# Mutating a minibinder against a BrnT family toxin

The surface this binder covers on a bacterial BrnT family toxin is a patch of strands, bordered by a bit of helix and several loops. It mixes hydrophobic side chains with acidic ones and exposed backbone. The binder is a helical protein of 65 residues.

Target sequence: MIENGYIDFEWDECKAAINAEKHGVSFEAAADAFSDPYARVVPNGKHSDYEERFFLIGMDLESRVLTVCHCERRGGSTIRIISARKSTRTEEREYWRYRNE

Starting design: QLAGMSPASREAYFRLQIRIAIYQANKLIQAVLEAGGEDAKEEIKEIIKEYAKRIIRYIEEYLNQ

This is the structural model for those sequences.
């Protein structure tokens, strides 16, 4: 049992509700996408002075390919989910290309 | 893809990759244990081998500037 391999996920519940209404993607499903063995993390390209954001592109438990914006908290032990949506067709094609290599 | 990233951003990127890999391995191992198949030990060994290789690659990429 490797208990030190846990990631704590956190998010703002109000933003989670807005995201679910807008995109049809719960933050719970977004967290599940991190368990996809074929998920990839890519830089967001946008910066704040205090926070680096990344995209994870990965499949949730309902077989949707999601794009999840997130950042690290607490020295990297916590992942904060900022937004989540279904991946675009281009993002999905790149996900499947990587997965089939 | 990593070109132009600050040292802090590169560190965060690779720290995330390693943590996510460990998380994924742990989830797969738990699924094997819950299934309780007679080949569980061998399946777990294969998961560990695969993810150790991934983590070593991430560390090598980080150190190889």
């Amino acid at each position: 049992m490797i208990e030190n391999g846990y990631i704590d996920f956190e998010w703002d519940e109000c933003k989670a509700a807005i995201n679910a209404e807008k995109h049809g993607v719960s933050f719970e499903a977004a967290a599940d996408a991190f368990s996809d063995p074929y998920a990839r993390v890519v830089p967001n390209g946008k910066h704040s002075d205090y926070e680096e954001r990344f995209f994870l592109i990965g499949m949730d438990l309902e077989s949707r390919v999601l794009t999840v914006c997130h950042c690290e908290r607490r020295g990297g032990s916590t992942i904060r989910i900022i937004s989540a949506r279904k991946s675009t067709r281009t993002e999905e094609r790149e996900y499947w290309r990587y997965r089939n290599e | 893809q990593l070109a132009g990233m600050s040292p802090a951003s590169r560190e965060a990127y690779f720290r995330l990759q390693i943590r996510i890999a460990i998380y994924q391995a742990n989830k797969l191992i738990q699924a094997v244990l819950e299934a309780g198949g007679e080949d569980a030990k061998e399946e777990i060994k294969e998961i560990i081998k695969e993810y150790a290789k991934r983590i070593i690659r991430y560390i090598e990429e980080y150190l190889n500037q």

All structures here, and all verdicts on binding, are computed rather than measured. Each mutant is built on the best design so far and compared with it.

## Valine in place of Ile20

Carrying valine at position 20, the binder is predicted to match the starting design. Ile20, on the first helix, rests against the target's Phe34. Valine, one carbon smaller, only grazes it, apparently at little cost. Isoleucine stays.

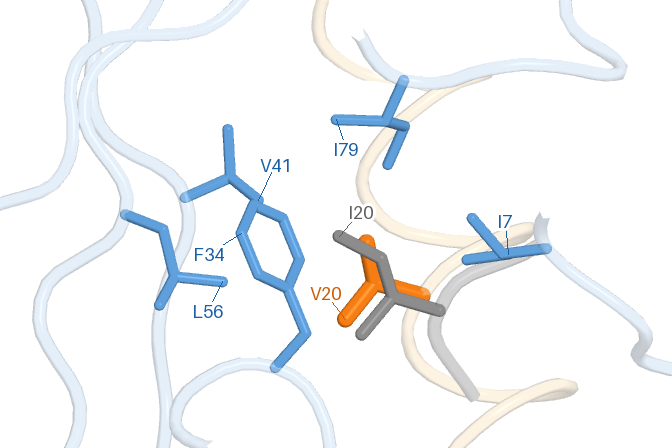
Valine (orange) in place of Ile20 (gray), with target residues including Phe34, Val41 and Leu56 in blue. Here and below, any dashes link polar atoms that lie close in one sampled model; the description keeps to bonds found in a majority of the models.

## Valine in place of Arg19

Valine at position 19 leaves predicted binding about as it is. Arginine lies along the target's Gly76 and Ser77, hydrogen bonding to the Gly76 backbone. Valine meets the target's Ile7 instead, perhaps an even trade, and is not kept.

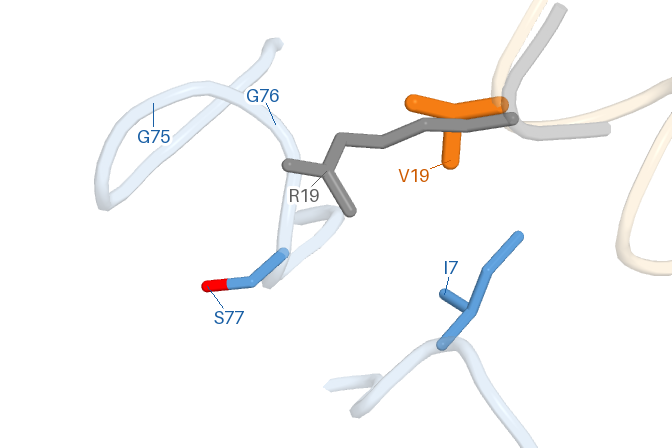
Valine in place of Arg19, with target Ile7, Gly76 and Ser77.

## Serine in place of Gln1, lysine in place of Gln17

Together, Ser1 and Lys17 are a probable improvement in the model. Serine gives up a faint contact with the target's Pro43, which the binder's Tyr13 now touches. Lysine leans on the target's Val41 as glutamine did. These contacts do not clearly explain the gain. Both mutations carry forward.

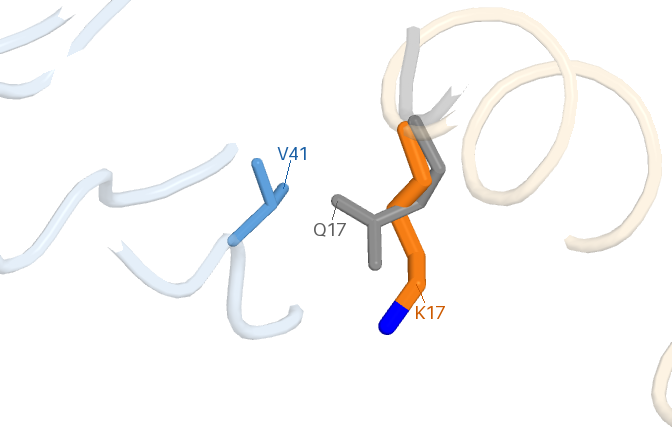
Lysine in place of Gln17, with target Val41.

## Isoleucine in place of Gln24

With isoleucine at position 24, computed binding decreases. Glutamine hydrogen bonds to the target backbone at Phe34 and Asp36. Isoleucine fits against the same stretch, but its hydrocarbon side chain cannot make those bonds, which likely explains the loss.

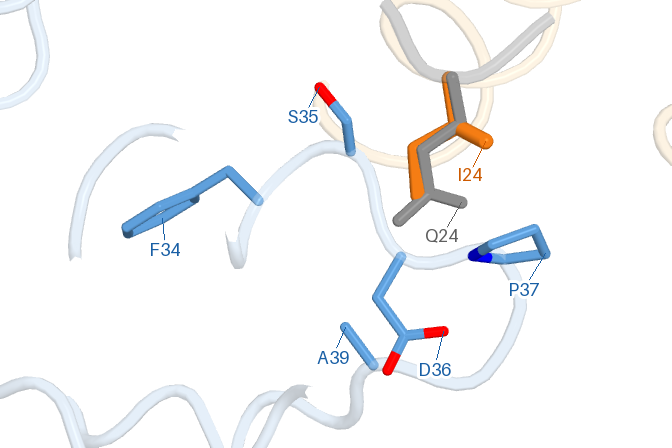
Isoleucine in place of Gln24, with target Phe34 through Pro37.

## Phenylalanine in place of Lys17, arginine in place of Tyr23

The prediction for Phe17 with Arg23 is far worse, and the mutant cannot be placed reliably on the target. Tyr23 had nestled among the target's Ile7, Phe9, Phe34 and Ser35. That mostly hydrophobic site seems a poor home for a charge, though Phe17 may share the blame.

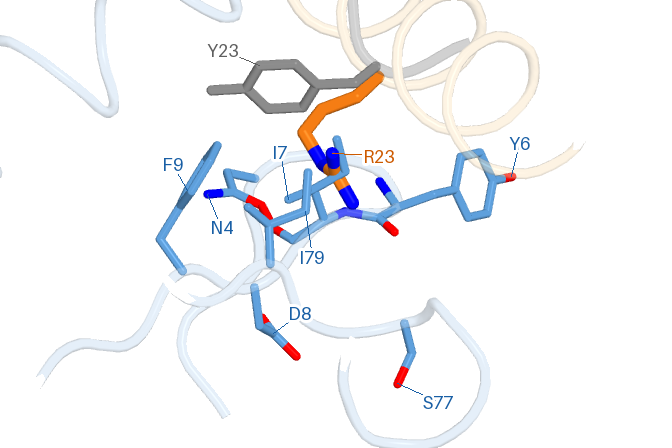
Arginine in place of Tyr23, laid onto the earlier pose, with target Ile7, Asp8 and Phe9.

## Phenylalanine in place of Leu16, methionine in place of Arg54

Carrying Phe16 and Met54, the binder is expected to bind far more weakly. Leucine sits against the target's Phe54, His70, Glu72 and Ile79. The larger ring reaches Phe34 and Val41 there but loses Phe54, as do the binder's Met5 and Ala12. On the second helix, methionine drops arginine's hydrogen bond to the target's Pro37 backbone. Either mutation could be responsible.

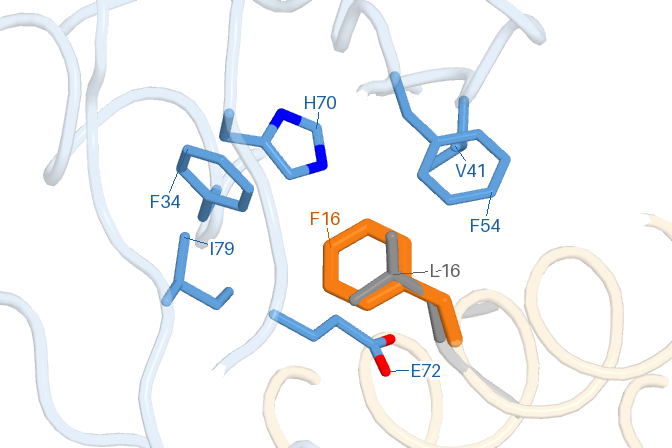
Phenylalanine in place of Leu16, with target Phe34, Val41 and Phe54.

## Tyrosine in place of Leu16

Tyrosine alone at position 16 greatly weakens predicted binding. It keeps leucine's partners and adds a hydrogen bond to the target's His70. However, the binder's Met5 and Ala12 again lose the target's Phe54, suggesting that a bulky ring props the neighbouring residues away.

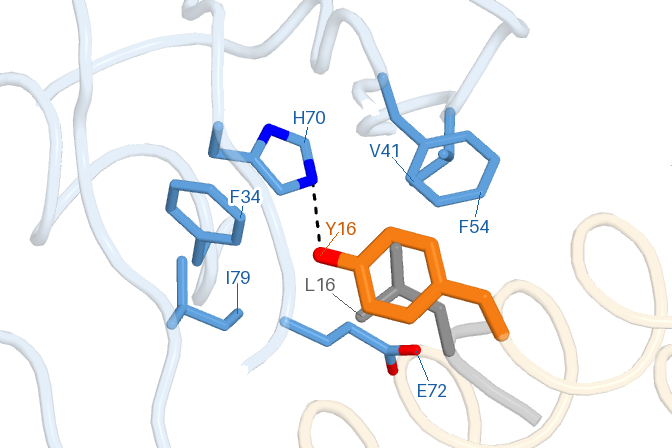
Tyrosine in place of Leu16, with target Phe54 and His70.

## Asparagine in place of Ile20

Asparagine at position 20 is a large predicted impairment, leaving no dependable bound structure. Similarly sized valine was tolerated, so the likely trouble is a polar amide beside the target's Phe34.

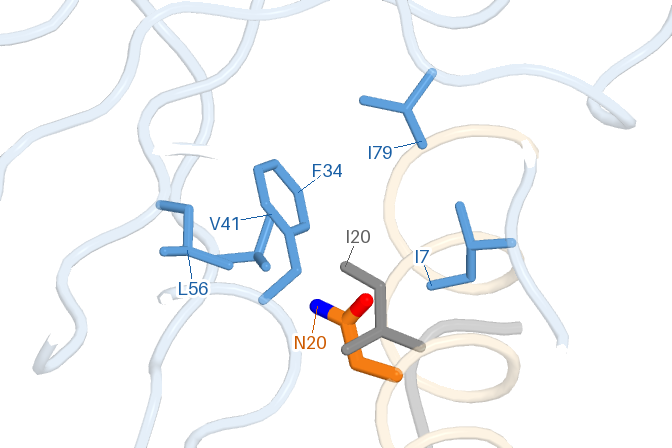
Asparagine in place of Ile20, with target Phe34, Leu56 and Ile79.

## Glycine in place of Ile22

For glycine at position 22, the computed call is better. Isoleucine touched the target's Tyr6, while glycine merely brushes its Ile2 and Gly5. The binder's Arg19 gains a hydrogen bond to the target's Asn4 backbone, so removing the branched side chain may let this N-terminal loop settle more favorably. Glycine carries forward.

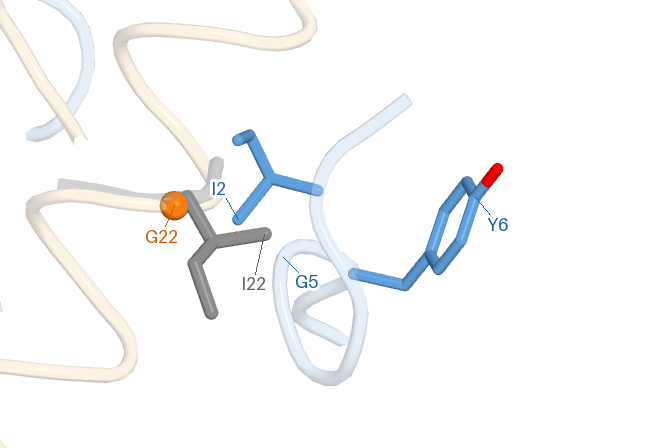
Glycine in place of Ile22, with target Ile2, Gly5 and Tyr6.

## Isoleucine in place of Leu2, glutamine in place of Gly22

Carrying Ile2 and Gln22, the binder roughly matches the best design so far in predicted binding. Either residue at position 2 just skims the target's Pro43. Glutamine contacts the target's Ile2 and Asn4, possibly offsetting loop contacts lost by the binder's Arg19. Neither mutation is kept.

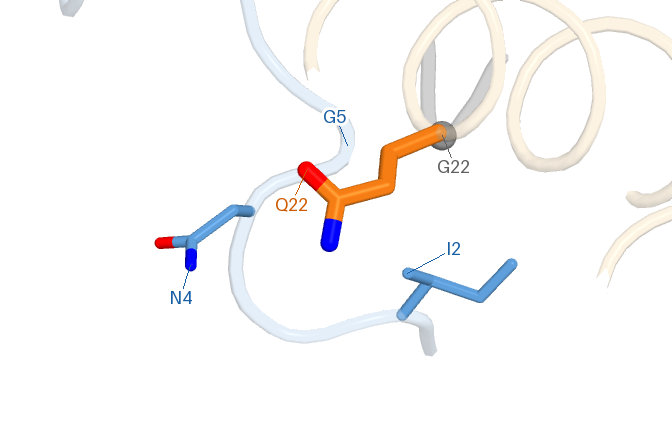
Glutamine in place of Gly22, with target Ile2, Asn4 and Gly5.

## Asparagine in place of Ser1, isoleucine in place of Gly22

Asn1 and Ile22 together weaken modelled binding. Both make only glancing contact, and the binder's Arg19 loses hydrogen bonds to the target backbone at Asn4 and Tyr6. This fits isoleucine disturbing that loop, although the asparagine may contribute.

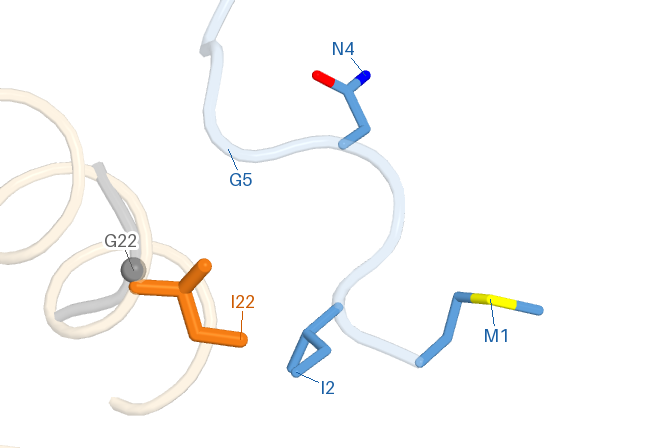
Isoleucine in place of Gly22, with target Asn4 and Gly5.

## Isoleucine in place of Leu16, valine in place of Ile20

Ile16 with Val20 is a probable wash in the model. Both positions lose the target's Ile79, but isoleucine picks up its Val41 and valine keeps its Phe34. Compact hydrophobic side chains seem to suffice. The best design so far is unchanged.

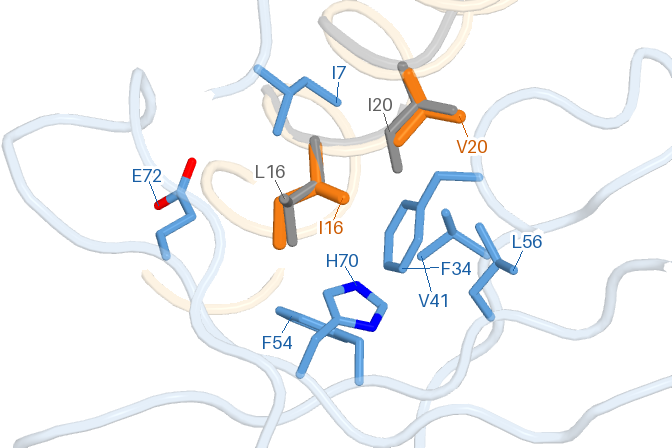
Isoleucine in place of Leu16 and valine in place of Ile20, with target Phe34, Val41 and Phe54.

## Proline in place of Leu16, aspartate in place of Asn26

With Pro16 and Asp26, predicted binding decreases sharply, and no convincing complex emerges. Proline may distort the first helix where leucine met the target's strands. Aspartate puts a charge where asparagine hydrogen bonded to the target backbone at Ile2 and Gly5. Their effects cannot be separated.

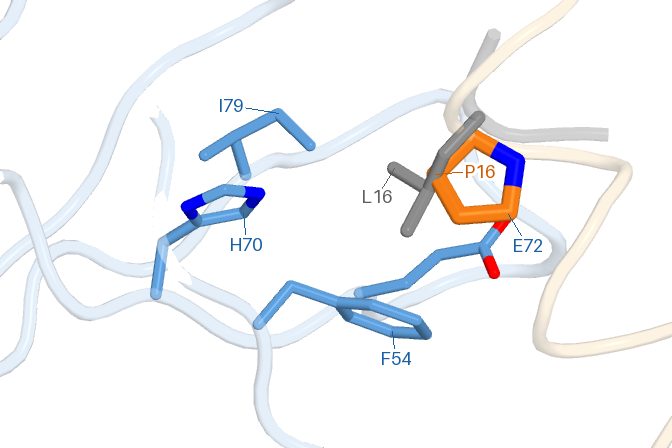
Proline in place of Leu16, with target Phe54, His70, Glu72 and Ile79.

## Alanine in place of Ser9, isoleucine in place of Arg10

The computed verdict on Ala9 with Ile10 is better. Alanine rests against the target's Glu52, where serine made a hydrogen bond, and position 10 has no lasting target contact either way. The contacts leave the gain unexplained, though alanine generally favors helices. Both mutations carry forward.

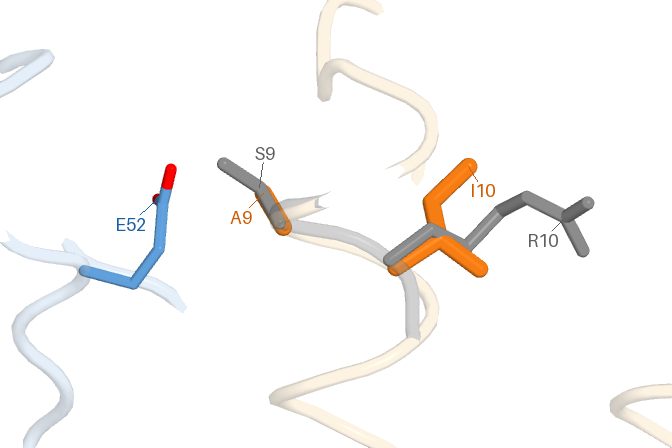
Alanine in place of Ser9 and isoleucine in place of Arg10, with target Glu52.

## Lysine in place of Glu38, phenylalanine in place of Tyr51

Carrying Lys38 and Phe51, the binder is expected to bind about as well as before. Loop position 38 stays out of the interface. On the second helix, phenylalanine meets the target's Ile2 more fully than tyrosine did, while the binder's Lys27 loses the target's Ser35. Neither mutation is kept.

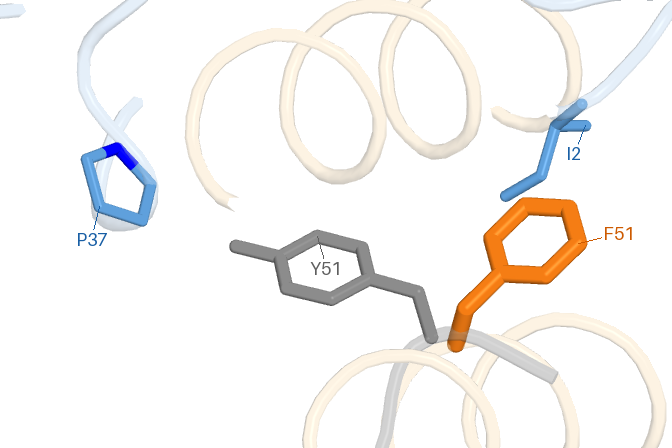
Phenylalanine in place of Tyr51, with target Ile2 and Pro37.

## Threonine in place of Tyr23

Threonine at position 23 severely weakens predicted binding and leaves the binder's placement uncertain. It is probably too short to span the target's Ile7, Phe9 and Phe34 as the ring does. This time the loss traces to position 23 alone.

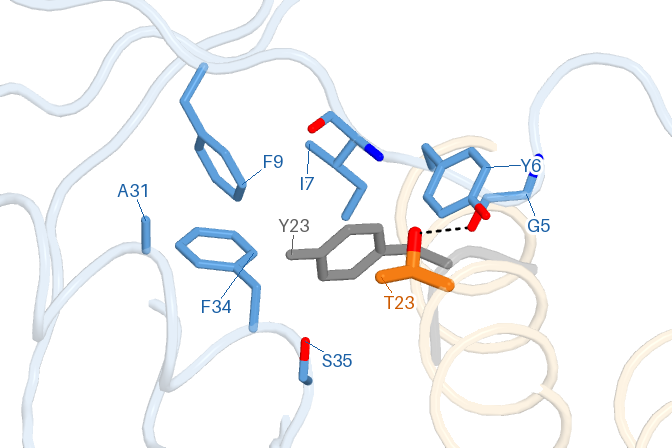
Threonine in place of Tyr23, with target Ile7, Phe9 and Phe34.

## Asparagine in place of Ala9, isoleucine in place of Asn26

Asn9 with Ile26 is a probable impairment in the model. Asparagine adds hydrogen bonds to the target's Glu52 and the backbone of its Ser48. Isoleucine trades a hydrogen bond to the target's Ile2 backbone for contact with its Tyr6. The lost bond could matter, as could asparagine's low helix propensity.

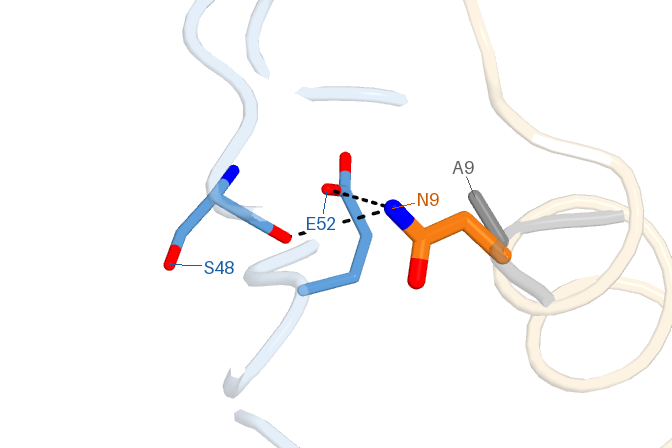
Asparagine in place of Ala9, with target Ser48 and Glu52.

## Methionine in place of Tyr13, glutamine in place of Leu16

For Met13 with Gln16, the computed change in binding is a large decrease. Methionine retains the target's Pro43 and Phe54 but loses Val41. Glutamine lets go of that same Phe54 and hardly reaches leucine's other partners. Together they appear to thin the hydrophobic contact over the strands.

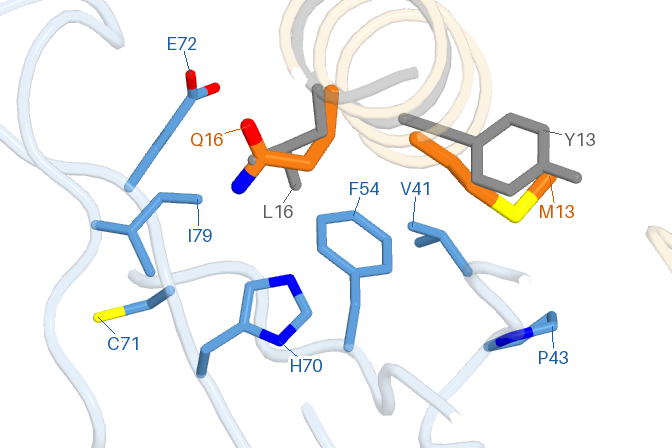
Methionine in place of Tyr13 and glutamine in place of Leu16, with target Val41, Phe54 and His70.

## The final design

The best design overall carries Ser1, Ala9, Ile10, Lys17 and Gly22, and is predicted to bind far better than the starting design.

Final sequence: SLAGMSPAAIEAYFRLKIRIAGYQANKLIQAVLEAGGEDAKEEIKEIIKEYAKRIIRYIEEYLNQ

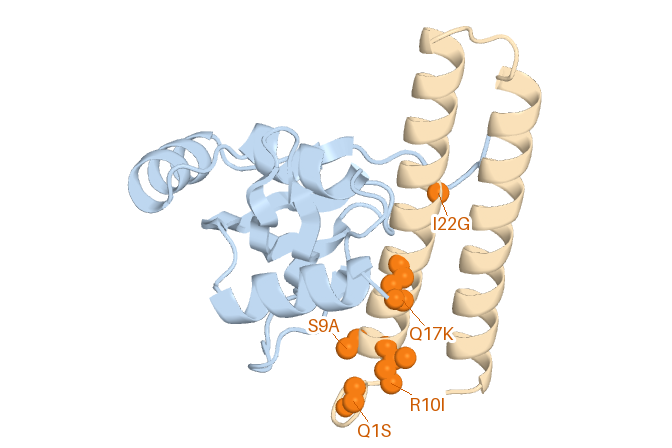
The final complex, with the target pale blue, the binder pale orange and mutated side chains as orange spheres.

## What this target wants

The predictions favor a helix with a hydrophobic face built from binder positions 13, 16, 20 and 23. Tyr13 covers the target's Val41, Pro43 and Phe54, while Tyr23 lays a large ring across its Ile7, Phe9 and Phe34. Between them, compact side chains fare best: leucine or isoleucine at 16, and isoleucine or valine at 20.

Around that face, the binder's Arg15 forms a salt bridge with the target's Glu72, and binder residues Arg19, Gln24, Asn26 and Arg54 hydrogen bond to target backbone. The case for keeping Gln24 is clearest, while Arg19 appears replaceable. The models also favor glycine or glutamine over isoleucine at 22, and Ala9 paired with Ile10.

They argue against an aromatic ring at 16, a polar amide at 20, a small side chain at 23 and a purely hydrophobic one at 24. Proline or glutamine at 16 and arginine at 23 also look risky, though each appears only alongside a second mutation.